# Side-chain replacements in a minibinder against a KfrA domain protein

The target was the KfrA N-terminal DNA-binding domain-containing protein from Pseudomonas.

Target sequence: MNNTVLERIFNVATELYMTNGKKSYPTVHQVRAIAKTDMNTTSEAMRQWRKEMDAEKSDQSNGSETFQKAISEATATLWSIAEHAAGENLRKAQKAWNTEKSELGEKTQTLINENEQLRYDLDLAKKINLDQAGELLDEMTYRKIAETALEEEKQKNQKLTELLNLQK

Starting binder sequence: GPRPGETREEYFERIYRESKIKILRKAIKKLDVEEEEKVEEQRRASGDGSEEGQRKIRRLERYFQALKFPLRKKIKALQ

Structure prediction before any mutation:
């Protein structure tokens, strides 16, 4: 029998046995369904597995309870370590989150302040632009009035000159 | 960091749960390494793949399987 296939069948059988609380040996059908092995191979392997389990039961002393207690205590200790380590990782994640939030808040406030300053500068520039446009319009109007008056005076002068030439 | 749609509380609960799973998986990995070492020692000691040597290897494997079983059970409960 392929040693790898035998190992797979044995691992499935032992797992099923422990899952059942060691009340009864798993059936060939149960093991075959999980190991995904053919019926003949599984049947032969399970016969060997049961033989080895029976032999182990014969060899067991009054120390079986001691072994189970040791496993239970080791599992509880490891669980406690896992809980402590998980707590530290959680605290680190919370601290990192708070720091990131604080830094983002500072950057956001800086951008808000810059936006307000730019808005103020823009409004001021618009006001100055409007004032200057108004001043330019006034100057253009005044210049036009002066130009018109000058042209009228030139026309009067020219007409008077013409009149003088007829006298004579 | 948090996943899309994950609340802060869900994120922290996931960090806590995944951290416990990571520690348990690390412990199982150490047991896998120790098992491999012990099985290899037994193979060298047996020298020829005898039926007795193979039985001793299978006994070691069952022993380590018993050590790993409660750890795997706790991981499954966390998932």
């Amino acid at each position: 029998m392929n040693n790898t296939v035998l190992e797979r069948i044995f691992n499935v059988a032992t797992e099923l046995y422990m899952t059942n609380g060691k009340k009864s040996y798993p059936t060939v059908h149960q093991v075959r369904a999980i190991a995904k092995t053919d019926m003949n191979t599984t049947s032969e392997a399970m016969r060997q597995w049961r033989k080895e389990m029976d032999a182990e039961k014969s060899d067991q002393s009054n120390g079986s309870e001691t072994f189970q207690k040791a496993i239970s205590e080791a599992t509880a200790t490891l669980w406690s370590i896992a809980e402590h380590a998980a707590g530290e990782n959680l605290r680190k994640a919370q601290k990192a989150w708070n720091t990131e939030k604080s830094e983002l808040g500072e950057k956001t406030q800086t951008l808000i302040n810059e936006n307000e300053q730019l808005r103020y500068d823009l409004d001021l520039a618009k006001k100055i632009n409007l004032d200057q446009a108004g001043e330019l319009l006034d100057e253009m109007t005044y210049r036009k009035i002066a130009e018109t008056a000058l042209e009228e005076e030139k026309q009067k002068n020219q007409k008077l000159t013409e009149l003088l030439n007829l006298q004579k | 960091g948090p996943r899309p749609g994950e609340t802060r509380e869900e994120y922290f609960e996931r960090i806590y749960r995944e951290s416990k799973i990571k520690i348990l998986r690390k412990a199982i990995k150490k047991l896998d390494v120790e098992e491999e070492e012990k099985v290899e020692e037994q193979r060298r000691a047996s020298g020829d793949g005898s039926e007795e040597g193979q039985r001793k290897i299978r006994r070691l494997e069952r022993y380590f399987q018993a050590l790993k079983f409660p750890l795997r059970k706790k991981i499954k409960a966390l998932q």

The structures and binding effects described here, however plausible, were computed rather than measured.

## Helix 1 and the target's T75 to A93 stretch

The binder's I15->R mutant was predicted to be far less able to bind the target than the starting design. I15, in helix 1, had rested against target N89 and A93, whereas the arginine could not be placed reliably. A long, charged side chain probably suited this small, partly nonpolar patch poorly. The starting design remained the running best.

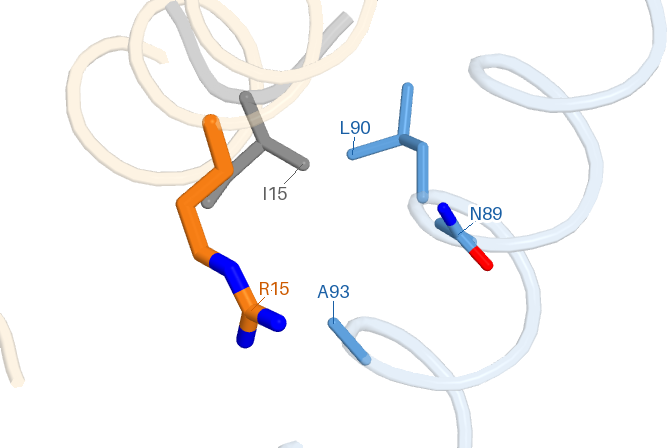
I15->R is shown near target N89, L90 and A93, with the old side chain gray, the new one orange and target residues blue. The close-ups each come from a single predicted structure, whose polar contacts are dashed; the description keeps to bonds found in a majority of the models.

With A27->L installed, the binder was expected to prove superior to the running best. Both side chains at this helix 1 position touched target L78, but the larger leucine presumably buried more of that hydrophobic residue. Nearby packing also shifted, with binder L24 moving from target L78 to A82 and binder I23 reaching target A86. The replacement was carried forward.

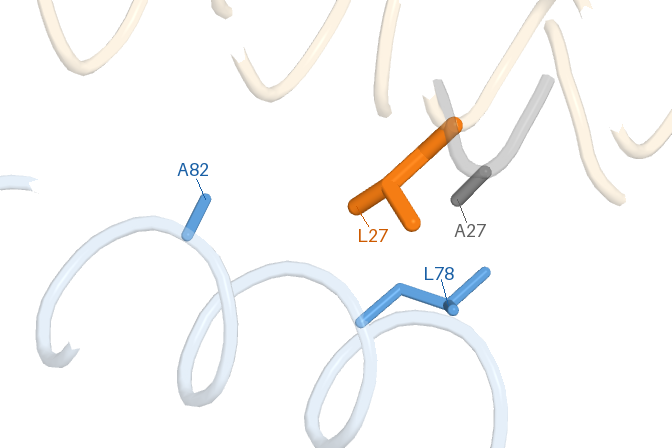
A27->L is shown beside target L78 and A82.

With S19->Q and P70->N in place, the binder outperformed the running best in the predictions. In helix 1, S19 had touched only target A86 in the running best, while Q19 also lay against target N89 and hydrogen-bonded to it. In helix 2, N70 kept the proline's contact with target T75 and added a hydrogen bond. Each amide thus found a polar partner, although neither replacement was tested alone. Both were kept.

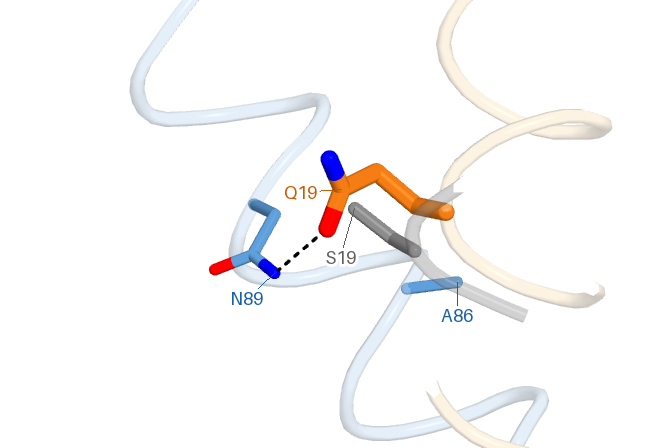
S19->Q is shown with target A86 and N89.

## Helix 2 and the target's acidic and nonpolar patches

The E61->R mutant was computed to be better able to bind the target. Binder E61 had sat close to the like charge of target E7, whereas R61 lay against that glutamate and formed a salt bridge with it. Turning repulsion into attraction was the likely source of the gain, and this mutant became the running best.

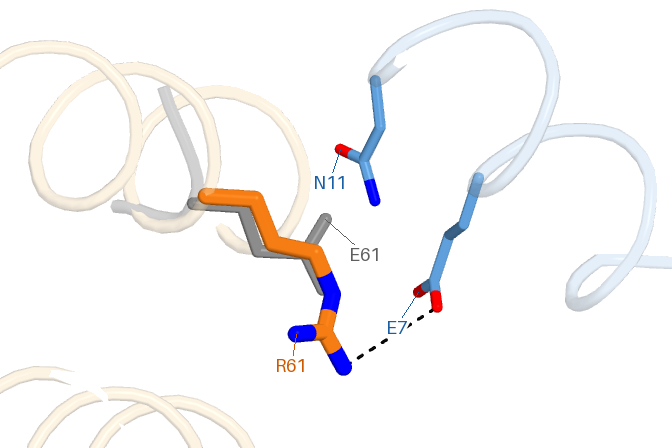
E61->R is shown near target E7 and N11.

Once L67->I was installed, the model indicated a roughly equivalent binder. Leucine and isoleucine both nestled against target I71 and A74, suggesting that this hydrophobic patch accepted either branching pattern. The binder retained L67.

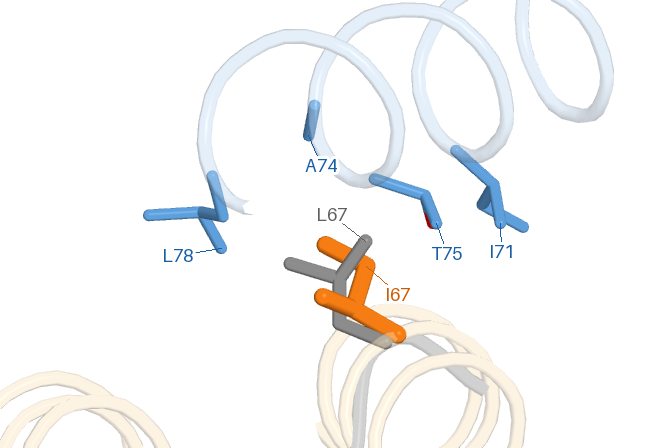
L67->I is shown among target I71, A74, T75 and L78.

Carrying A66->V and F69->D, the binder was predicted to underperform the running best. V66 touched target I71, as the alanine had. F69, however, had covered target E15, M18 and T19, and D69 held no lasting contact. The salt bridge from binder R62 to target E52 also disappeared. Exchanging an aromatic ring for a negative charge near target E15 seemed the likelier cause, but this mutant could not separate the replacements. Neither was kept.

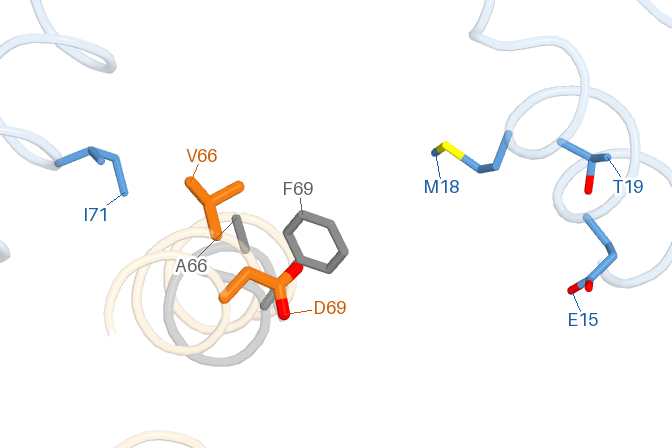
A66->V and F69->D are shown with target E15, M18, T19 and I71.

The R62->L replacement was expected to leave the binder far less able to bind the target. R62 had formed salt bridges with target E52 and E56 while leaning on target M53. Leucine gave these up and touched target F67 instead. The new hydrophobic contact apparently could not make up for the lost charge pairing, so R62 stayed.

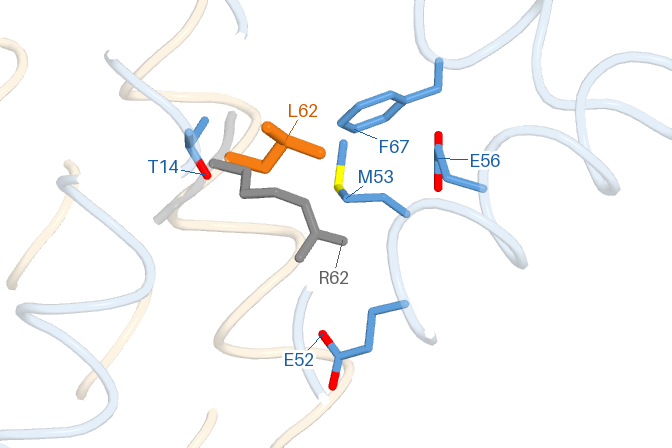
R62->L is shown among target T14, E52, M53, E56 and F67.

With I57->A installed, the binder was modelled as about equivalent to the running best. Neither side chain at this helix 2 position engaged the target consistently, which probably explained why shortening it mattered little. The replacement was not adopted.

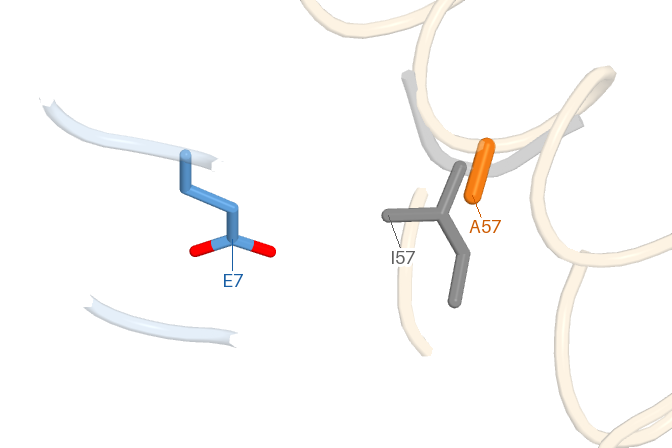
I57->A is shown with target E7.

## Contacts around target L78, F67 and N11

With L27->Y in place, the binder roughly matched the running best in predicted binding. The tyrosine preserved the leucine's contact with target L78 and extended to target I81, but binder L31 lost its hold on target L78. These changes may have offset each other. Either large side chain appeared to serve at this helix 1 position, and L27 was retained.

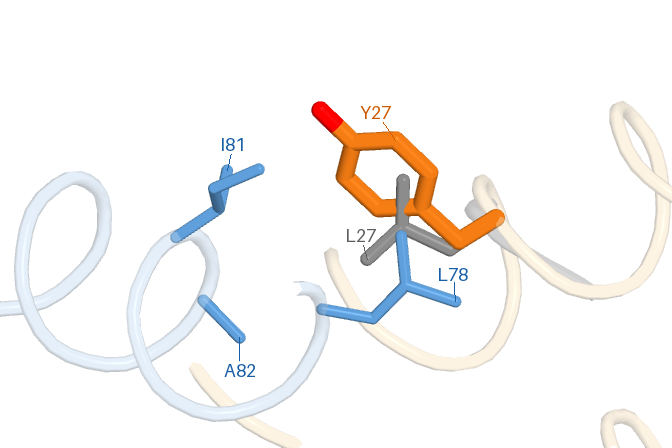
L27->Y is shown beside target L78, I81 and A82.

The R59->K mutant was predicted to be about as able to bind the target as the running best. Arginine and lysine both reached from helix 2 to target F67, and each offered a long aliphatic stem and a positive tip, features that can suit an aromatic ring. The binder kept R59.

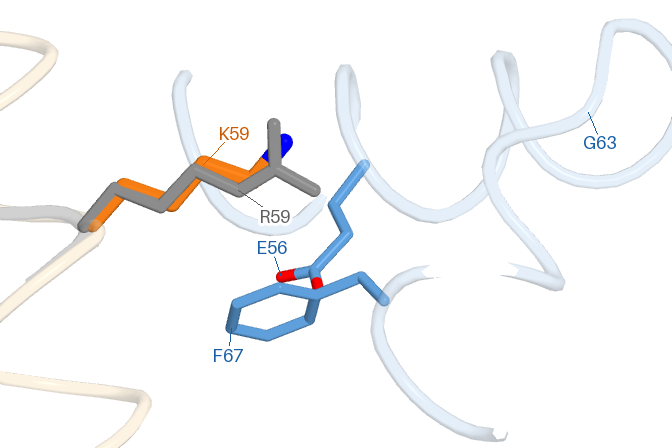
R59->K is shown with target E56, G63 and F67.

With Q65->T installed, the binder was expected to prove inferior. Q65, in helix 2, had hydrogen-bonded to target E15 and the backbone of target N11 while lying across N11, T14 and M18. Threonine still bonded to N11 and touched T14, but it reached neither E15 nor M18. It was probably too short to span the site, and a new contact between binder A66 and target M18 did not appear to compensate. Q65 was retained.

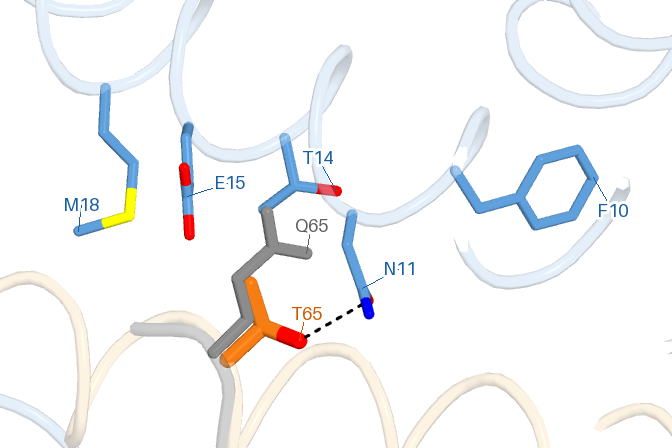
Q65->T is shown among target F10, N11, T14, E15 and M18.

## Helix 1 and the target's I81 to N98 stretch

Bearing F12->S and Q19->S, the binder approximately matched the running best in the calculations. F12 had spread over target L90, A93, Q94 and W97, whereas S12 made only a hydrogen bond to Q94. S19 no longer packed against target N89, but it kept the hydrogen bond to that residue and the contact with target A86. Binder R8 gained a hydrogen bond to target N98. The contacts did not readily explain why losing so much aromatic packing cost so little. Neither replacement was carried forward.

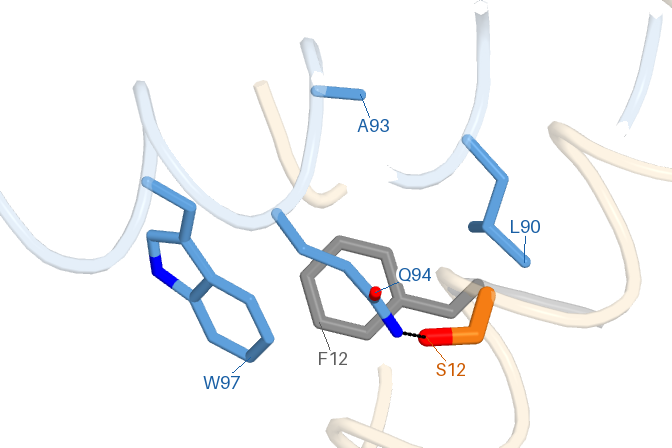
F12->S is shown with target L90, A93, Q94 and W97.

The D32->A replacement was computed to leave the binder about as able to bind the target as before. Neither aspartate nor alanine made a persistent target contact, so the charge here was probably unimportant to the interface. D32 stayed.

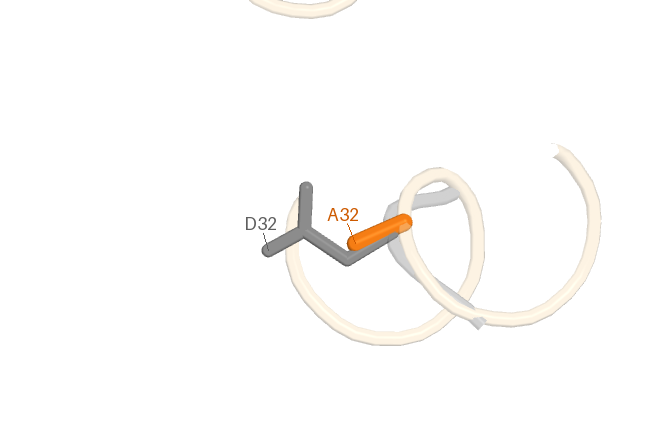
D32->A is shown with no target residue close enough to be drawn.

With Q19->S and I23->T installed, the prediction was for an essentially equivalent binder. Like the glutamine, S19 touched target A86 and N89 and hydrogen-bonded to the latter. T23 kept the isoleucine's contacts with target A82 and A85 but lost A86. The smaller side chains seemed adequate for this alanine-rich surface, but the running best was left unchanged.

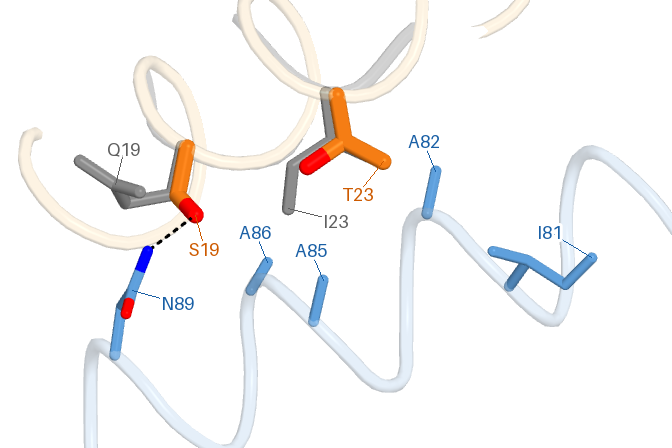
I23->T and Q19->S are shown along target I81, A82, A85, A86 and N89.

## Helix 2 at target E15, M18 and T19

With F69->E in place, the binder was predicted to underperform the running best. The phenylalanine's packing against target E15, M18 and T19 vanished, and the glutamate found no stable partner. Binder R61 and Q65 also lost packing against target E7 and N11, respectively, and binder R62 lost its salt bridge to target E52. This echoed the mutant containing F69->D, and may have reflected loss of the ring, repulsion from target E15, or both. F69 was kept.

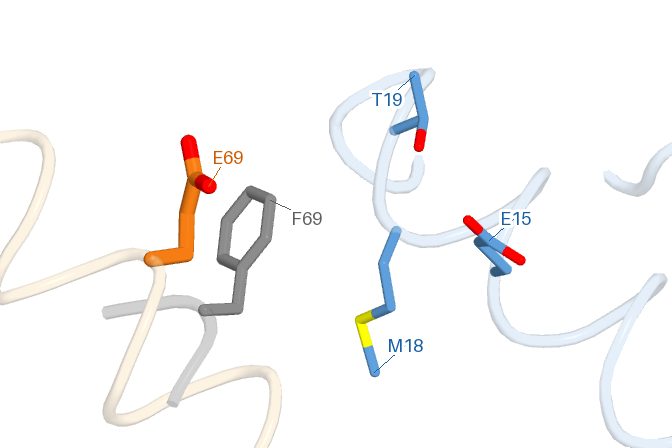
F69->E is shown beside target E15, M18 and T19.

## The whole interface

The best design overall carried A27->L, S19->Q, P70->N and E61->R. It was predicted to bind far better than the starting design, and its interface was modelled with confidence.

Final binder sequence: GPRPGETREEYFERIYREQKIKILRKLIKKLDVEEEEKVEEQRRASGDGSEEGQRKIRRLRRYFQALKFNLRKKIKALQ

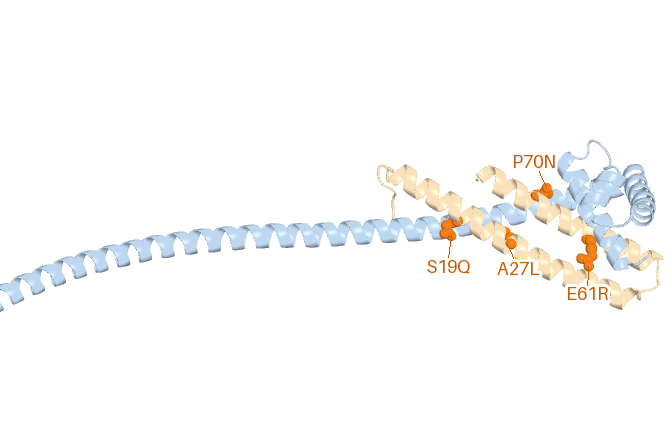
The final complex is shown with the target in pale blue, the binder in pale orange and side chains that differ from the start as orange spheres.

On binder helix 2, the predictions favored positive charges facing the target's glutamates: R62 against E52 and E56, and R61 against E7. They also favored the long, hydrogen-bonding Q65 and the aromatic F69 across the target surface from N11 to T19. Conservative replacements were tolerated at binder positions 59 and 67, as was alanine at positions 32 and 57, which made no steady contact.

On binder helix 1, the predictions favored a large side chain, leucine or tyrosine, at position 27 against target L78. The amides Q19 and, on helix 2, N70 were favored as a pair, facing target N89 and T75. Serine at position 19 was nevertheless tolerated alongside a smaller residue at position 12 or 23, so the glutamine may not have been essential.

The choices to avoid, by these predictions, were arginine at binder position 15, leucine in place of R62, shortening Q65 to threonine, and acidic side chains at positions 61 and 69, where the target already presented a negative charge.